The target is a DUF3846 domain-containing protein.

Target sequence: MIRKCIALVVPARLGEDVTARSLDVRYGTLQALYGPRDCIVRGDWQAYLRADNGGNLGPNLRAMQLLHETGLYLPEVAGNALFLGSTEHGWATDAPEHLIRLAERLFDMRLVAVELV

Starting minibinder: MKKEEVKLIVLKLLKEAGSKSAKEIKKEIKEILKKLDYKSKYLKKAIERAFKYDKNPSNKDLQQIASFLARLLA

Computed backbone of the complex, before any changes:
Amino acid sequence: MIRKCIALVVPARLGEDVTARSLDVRYGTLQALYGPRDCIVRGDWQAYLRADNGGNLGPNLRAMQLLHETGLYLPEVAGNALFLGSTEHGWATDAPEHLIRLAERLFDMRLVAVELV
Amino acid sequence: MKKEEVKLIVLKLLKEAGSKSAKEIKKEIKEILKKLDYKSKYLKKAIERAFKYDKNPSNKDLQQIASFLARLLA
Repeated sequence: MIRKCIALVVPARLGEDVTARSLDVRYGTLQALYGPRDCIVRGDWQAYLRADNGGNLGPNLRAMQLLHETGLYLPEVAGNALFLGSTEHGWATDAPEHLIRLAERLFDMRLVAVELV
Repeated sequence: MKKEEVKLIVLKLLKEAGSKSAKEIKKEIKEILKKLDYKSKYLKKAIERAFKYDKNPSNKDLQQIASFLARLLA
């Protein structure tokens, strides 16, 4: 069964927009789409970070800024980042509004959920 | 240089960024990075690596980097 959640997508390349997108969050689908992953769980949200060899993807300064503002100190985040909500049982759900609003403030933009075709 | 002084330099850059070229802003950010203390070495490295991967960032992108710096110095 397909389960879609609104995700905050933060690309590593500065020229690519931060977006809020509806994504299929079934267990195997996220792993297939984002490959090897570092996952961070923080209260009502979780982040999927691409751990890479550093040679193919640059640092993700916007993801670093967002994580820093939530109180998390990471040495470097490389590659594209995906932020989702967490239920009390750890399941992925829609990114919480406070995280979307924080991204809007940090990146001076308005985020409206975008359905991918 | 004192943290407060560096922060004021970054805030001034942010106020003036709309009237500056991307090349000018990038140069000023690089000069600011030289003034950071050793506790900020990790951030300096990340921003320098970002410039290596995106050699022609837009004015808006550079303002986001400067805003990030101002928040870290607060």

Every structure and binding outcome here is a computed prediction, and none comes from an experiment.

## Mutant 1: D61→Y

Q: Should I prioritize D61→Y when choosing binders to make?

A: No, predicted binding falls sharply. The binder's D61, on helix 4, rests against target L14. With tyrosine, no reliable bound arrangement emerges, perhaps because the ring is too bulky. The starting design remains the baseline.

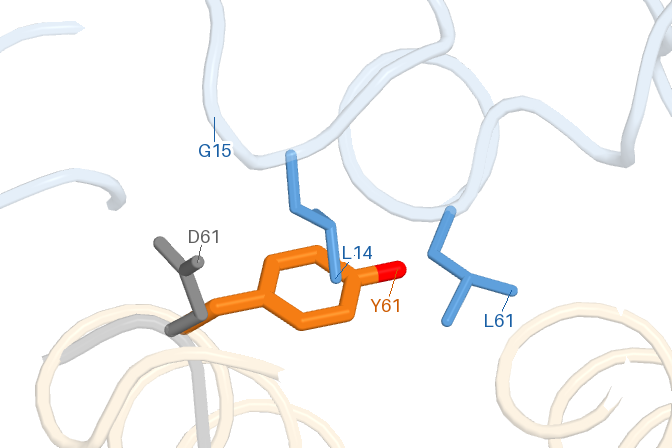
D61→Y overlaid on the earlier pose near target L14, G15 and L61, with the old side chain gray, the new orange and target residues blue. Throughout, dashed lines are the polar contacts of just the one model drawn; only those that persist from model to model count as bonds in the text.

## Mutant 2: I47→N/Y53→L

Q: Plainly, does I47→N/Y53→L help or harm?

A: It harms predicted binding badly. On helix 3, I47 only grazes target L61, while Y53 lies along the target's L57–P59 loop. The mutant cannot be placed with confidence. Losing the ring's broad face may matter, but either change could be responsible.

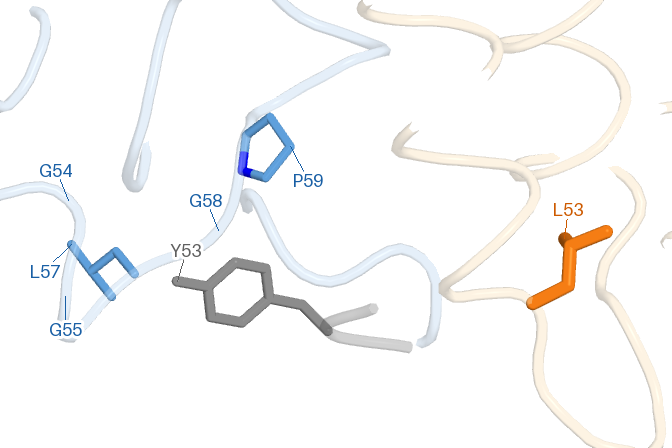
Y53→L overlaid on the earlier pose, beside target L57, G58 and P59.

## Mutant 3: D54→G/F68→V

Q: Can D54→G/F68→V out-bind the baseline?

A: No, it is predicted to fall far short. The binder's loop residue D54 forms a salt bridge with target R13, and F68 on helix 4 meets target Q65. Removing the charge and the ring together leaves no convincing pose.

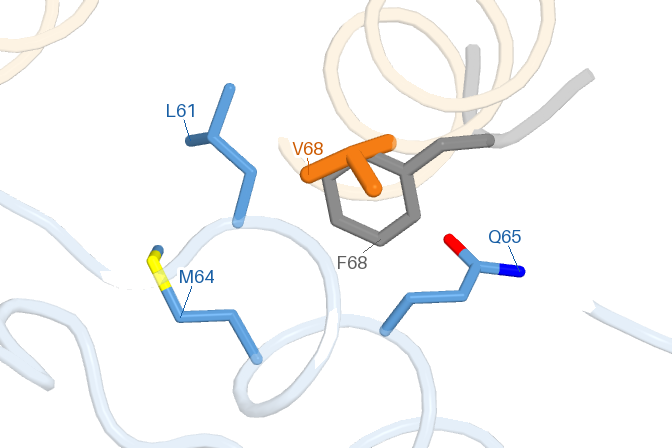
F68→V beside target L61, M64 and Q65.

## Mutant 4: D61→E/Q64→M

Q: Is D61→E/Q64→M worth prioritizing?

A: Yes, predicted binding rises, making this the new baseline. E61 keeps the contact with target L14 and, being longer, reaches a hydrogen bond with the G15 backbone. Binder position 64 trades its hydrogen bond to target F107's backbone for hydrophobic contact with L14. Elsewhere, binder R49 gains a salt bridge to target D52, and F68 leaves target Q65. Neither change can take sole credit.

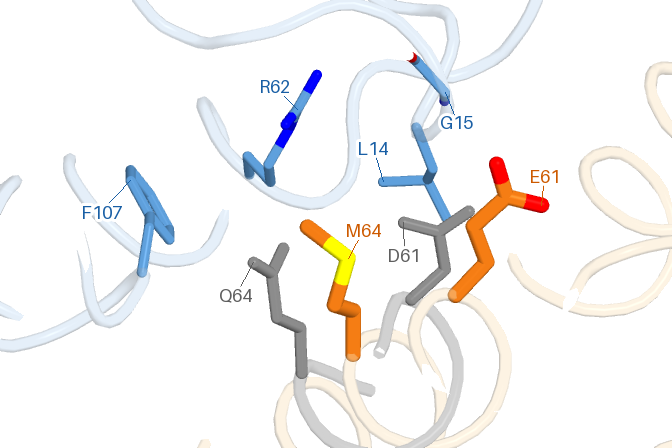
D61→E/Q64→M with target L14, G15, R62 and F107.

## Mutant 5: Y42→E/R49→M

Q: Does Y42→E/R49→M help or harm?

A: It does severe harm in the prediction. On helix 3, Y42 only brushes target P75, but R49 pairs with target D52, hydrogen-bonds to the L57 backbone and leans on P59. Methionine cannot replace those polar links, though the new acid at 42 could also explain why no dependable pose remains.

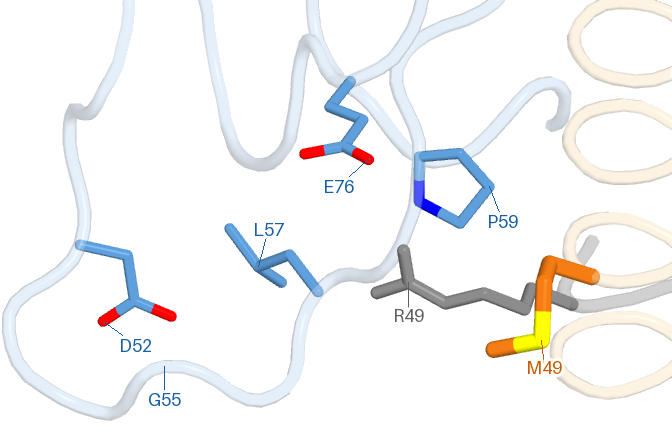
R49→M near target D52, L57 and P59.

## Mutant 6: Y42→V/E61→I

Q: Can Y42→V/E61→I beat the baseline?

A: No, the prediction is a tie, so the baseline stays. I61 still touches target L14 but loses the G15 hydrogen bond, while V42 meets target E76. The binder shifts, bringing its I47 to target L61 and its K60 to target D108, while its I65, F68 and R71 lose contacts. Gains and losses may cancel.

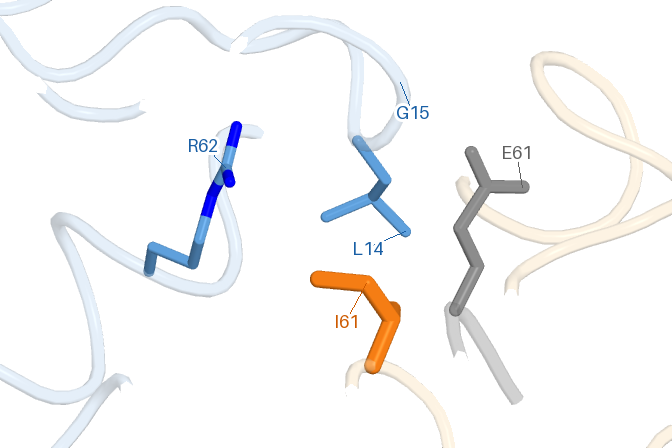
E61→I beside target L14, G15 and R62.

## Mutant 7: F68→L

Q: Should F68→L be a priority?

A: No, computed binding drops steeply. The baseline's F68 sits against L61 and M64 on a target helix. Leucine contacts target Q65 and F107 instead, and binder R71 comes away from Q65. This patch seems to need the ring's size or shape as well as its hydrophobicity.

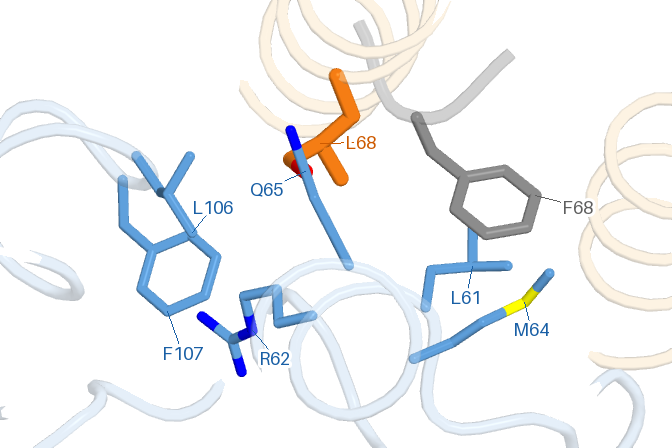
F68→L among target L61, M64, Q65 and F107.

## Mutant 8: M64→Q/R71→E

Q: Is M64→Q/R71→E helpful or harmful?

A: Very harmful, as modelled. Binder R71 touches target Q65 and L106 and forms a salt bridge with E69. Glutamate puts a negative charge beside that acid, which probably repels it. Meanwhile, glutamine at binder position 64 barely reaches target L14, so both changes may contribute.

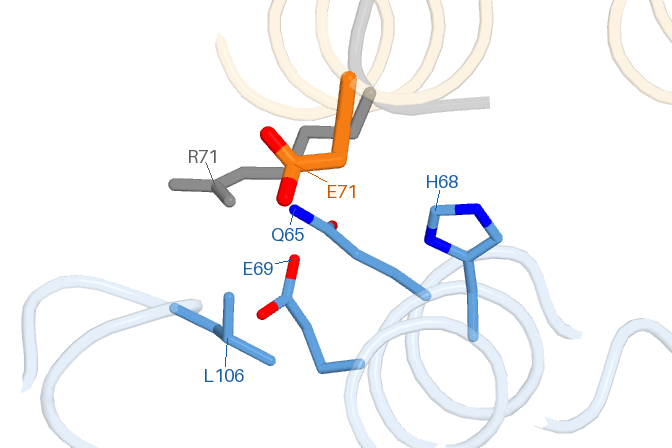
R71→E near target Q65, H68, E69 and L106.

## Mutant 9: R71→L

Q: Can R71→L out-bind the baseline?

A: No, its predicted binding is far weaker. Leucine cannot form arginine's salt bridge to target E69, and the binder's placement becomes uncertain. A purely hydrophobic side chain probably suits the target's polar Q65 and E69 poorly.

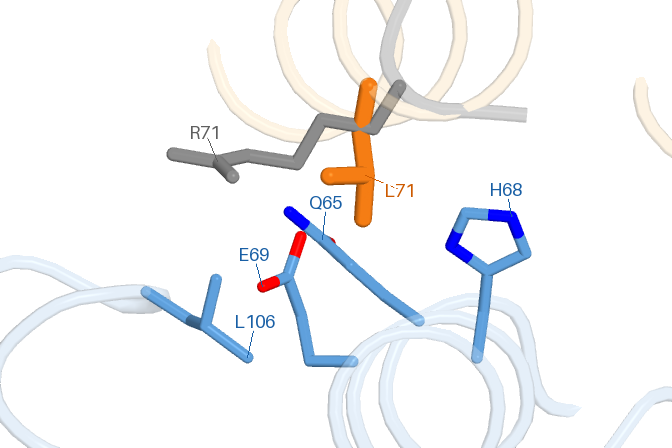
R71→L near target Q65, H68, E69 and L106.

## Mutant 10: S67→E

Q: Should I move S67→E up my list?

A: Yes, predicted binding improves, and the change joins the baseline. Serine and glutamate at this helix 4 position both just skim target Q65, so the contacts do not explain the gain.

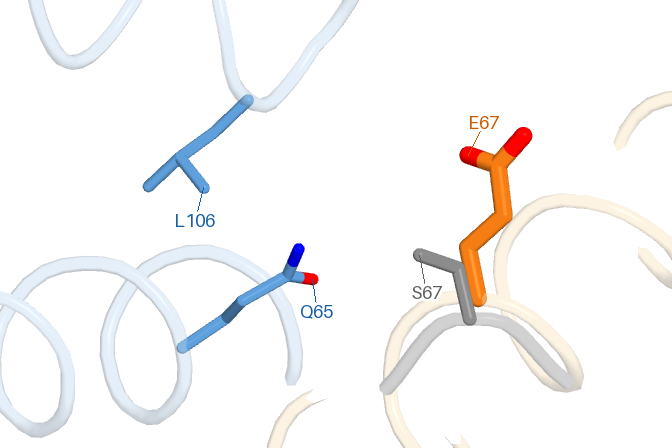
S67→E beside target Q65 and L106.

## Mutant 11: L72→H

Q: Tell me plainly, does L72→H help or harm?

A: It greatly harms predicted binding. Near the end of helix 4, histidine meets target Q65 and H68 just as leucine does. The contacts alone give no explanation, though a rigid, polar ring may be costlier to bury.

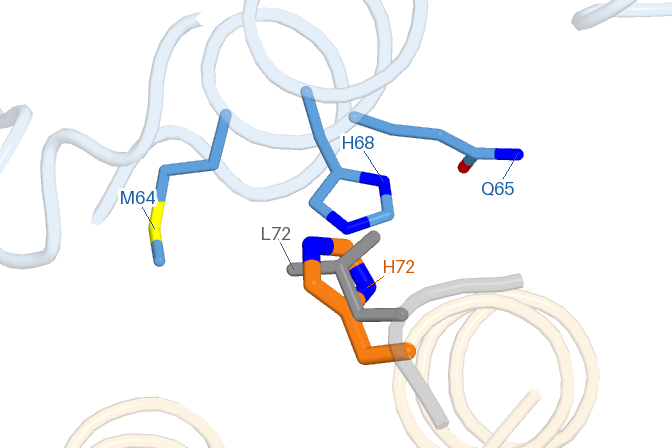
L72→H with target M64, Q65 and H68.

## Mutant 12: I65→F/F68→Y

Q: Can I65→F/F68→Y outdo the baseline?

A: No, it trails far behind in the prediction. Binder position 65 moves from target L14 to L61, and Y68 hydrogen-bonds to target Q65 and the L61 backbone. But the pose shifts, breaking the links from binder R49 to target D52 and from binder Y53 to target R13. The added bulk may unseat the binder.

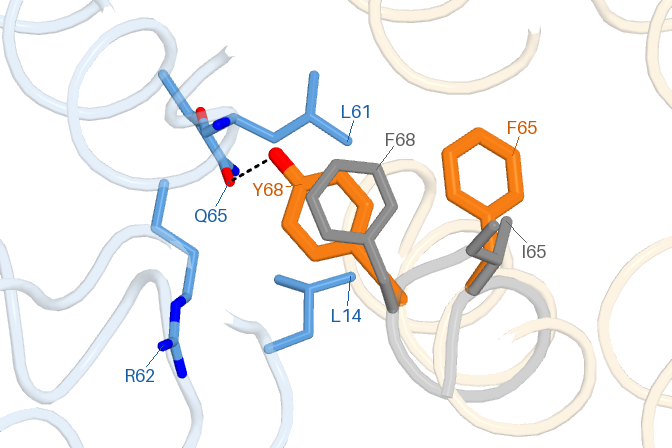
I65→F/F68→Y with the old binder overlaid on the new pose, near target L14, L61, R62 and Q65.

## Mutant 13: R71→T/L72→M

Q: Does R71→T/L72→M deserve priority?

A: Yes, modelled binding rises, and both changes enter the baseline. T71 hydrogen-bonds to target Q65 and touches E69, keeping a polar group in polar surroundings. The long, flexible M72 reaches target M64 and Y73 while retaining H68. Binder Y42, L43 and F68 also gain contact with target E76, Y73 and Q65, respectively. Broader packing plausibly helps, but the two changes' effects cannot be separated.

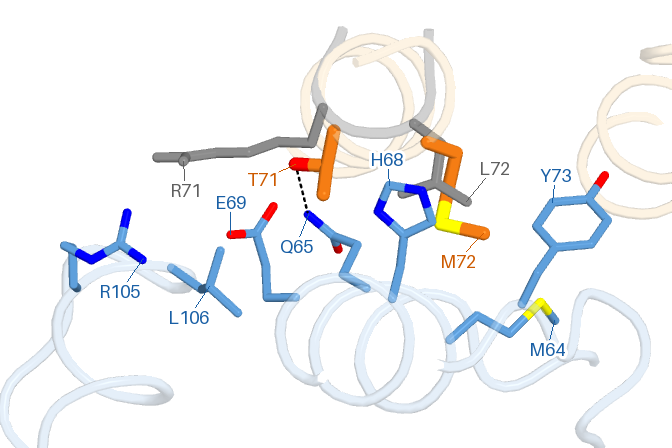
R71→T/L72→M among target M64, Q65, H68, E69 and Y73.

## Mutant 14: R49→K

Q: Does R49→K help or harm?

A: Neither, really: predicted binding is about level, and the baseline keeps arginine. Lysine stays against target P59 but loses the salt bridge to D52, suggesting that this bridge is dispensable.

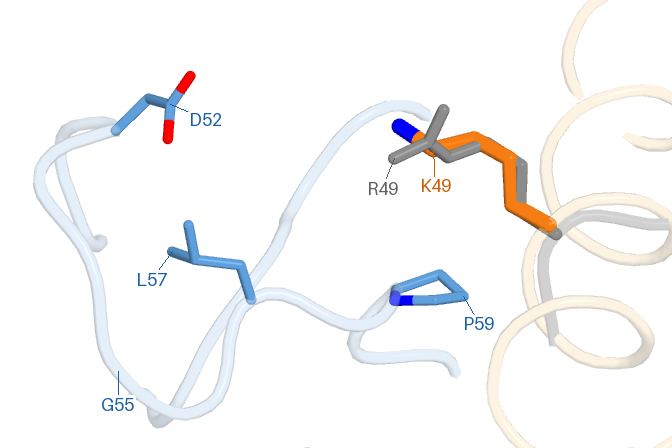
R49→K beside target D52, L57 and P59.

## Mutant 15: E61→R/I65→R

Q: Can E61→R/I65→R out-bind the baseline?

A: No, it is expected to bind far more weakly. Binder E61 engages target L14 and G15, while I65 nestles against target L14 and L61. With arginines, no trustworthy pose appears, plausibly because long, charged side chains fit poorly against those leucines.

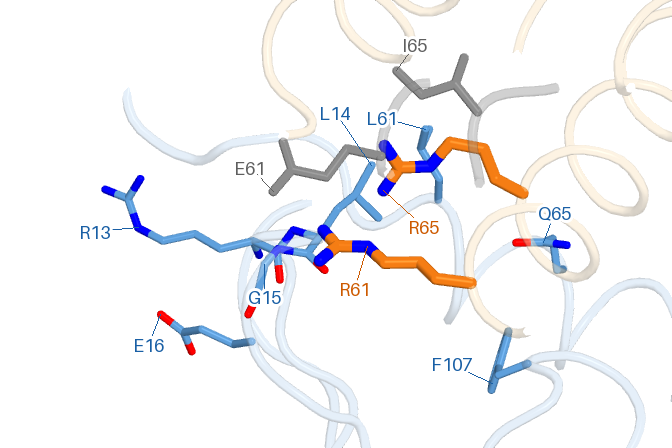
E61→R/I65→R overlaid on the earlier pose, near target R13, L14, G15 and L61.

## Mutant 16: M64→I/M72→A

Q: Should I prioritize making M64→I/M72→A?

A: No, predicted binding falls a long way. I64 preserves the contacts with target L14 and R62, but A72 loses target M64 and Y73 and scarcely reaches H68. Binder Y42 and L43 also part from target E76 and Y73. The shortened side chain at 72 looks the likelier cause, though it is not tested alone.

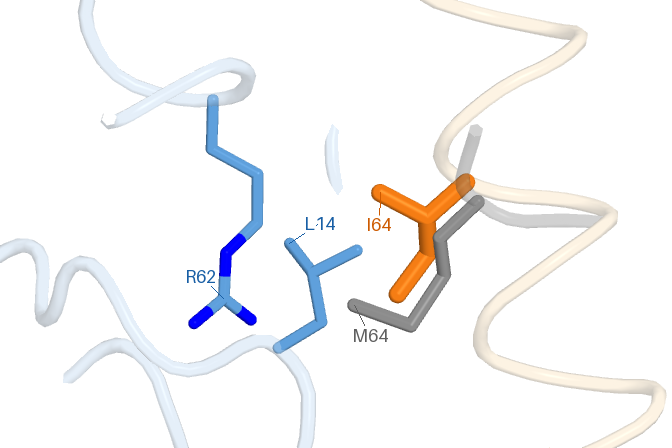
M64→I beside target L14 and R62.

## Mutant 17: M72→Q

Q: Is M72→Q a help or a hindrance?

A: A hindrance, with weaker computed binding. Glutamine keeps target H68 but loses target M64 and Y73. Binder L43 also leaves Y73, and binder Y42 moves from target E76 to M64. Since glutamine is about as long as methionine, its polarity is the likely problem.

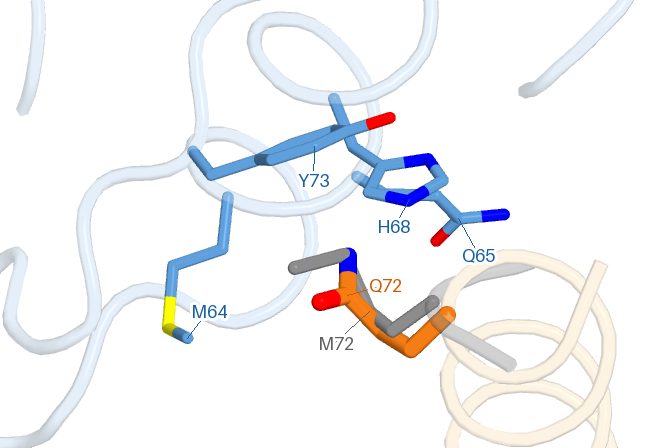
M72→Q with target M64, Q65, H68 and Y73.

## Mutant 18: K41→Q/R49→K

Q: Can K41→Q/R49→K beat the baseline?

A: No, it is predicted to tie, and neither change is kept. Binder position 41, on helix 3, makes no lasting target contact either way. K49 stays on target P59 and pairs with E76 instead of D52, so it seems able to switch partners. Binder Y42 changes neighbors, and L43 and I65 lose some packing, without an evident net cost.

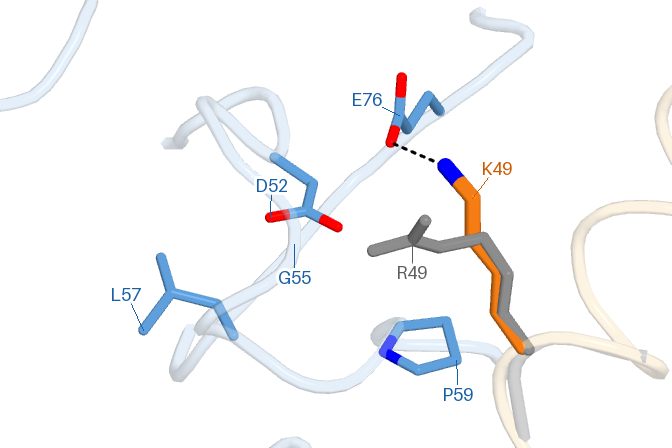
R49→K near target D52, P59 and E76.

## What this target wants

The best design is mutant 13, which carries D61→E/Q64→M/S67→E/R71→T/L72→M. It has a confidently modelled interface and is predicted to bind far better than the start.

Final sequence: MKKEEVKLIVLKLLKEAGSKSAKEIKKEIKEILKKLDYKSKYLKKAIERAFKYDKNPSNKELQMIAEFLATMLA

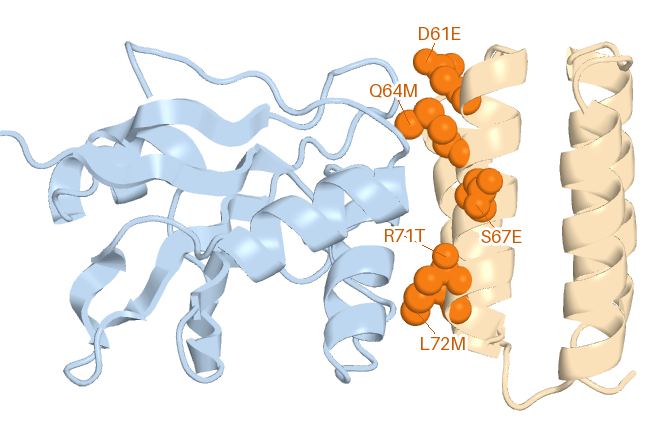
The final complex, with the target pale blue, the binder pale orange and side chains that differ from the start as orange spheres.

The predictions favor a hydrophobic face on binder helix 4: M64 and I65 against target L14, F68 against target L61 and M64, and M72 reaching target M64, H68 and Y73. Single changes give the clearest support for phenylalanine at 68 and a nonpolar side chain at 72. Around this face, they favor a polar residue such as threonine at 71, facing target Q65, and glutamate at 67, for unclear reasons. Glutamate at 61 reaches the target backbone, although isoleucine ties when paired with Y42→V.

On binder helix 3, the favored design keeps Y53 against target R13 and G58, and a positive residue at 49 beside target P59, where lysine does about as well as arginine. Binder Y42, L43 and K45 extend the interface to target Y73, P75 and E76.

The predictions argue against tyrosine at binder position 61, leucine at 68 or 71, and histidine or glutamine at 72. Paired changes also warn, less specifically, against arginines at 61 and 65, extra bulk at 65 and 68, an acid at 71 and alanine at 72.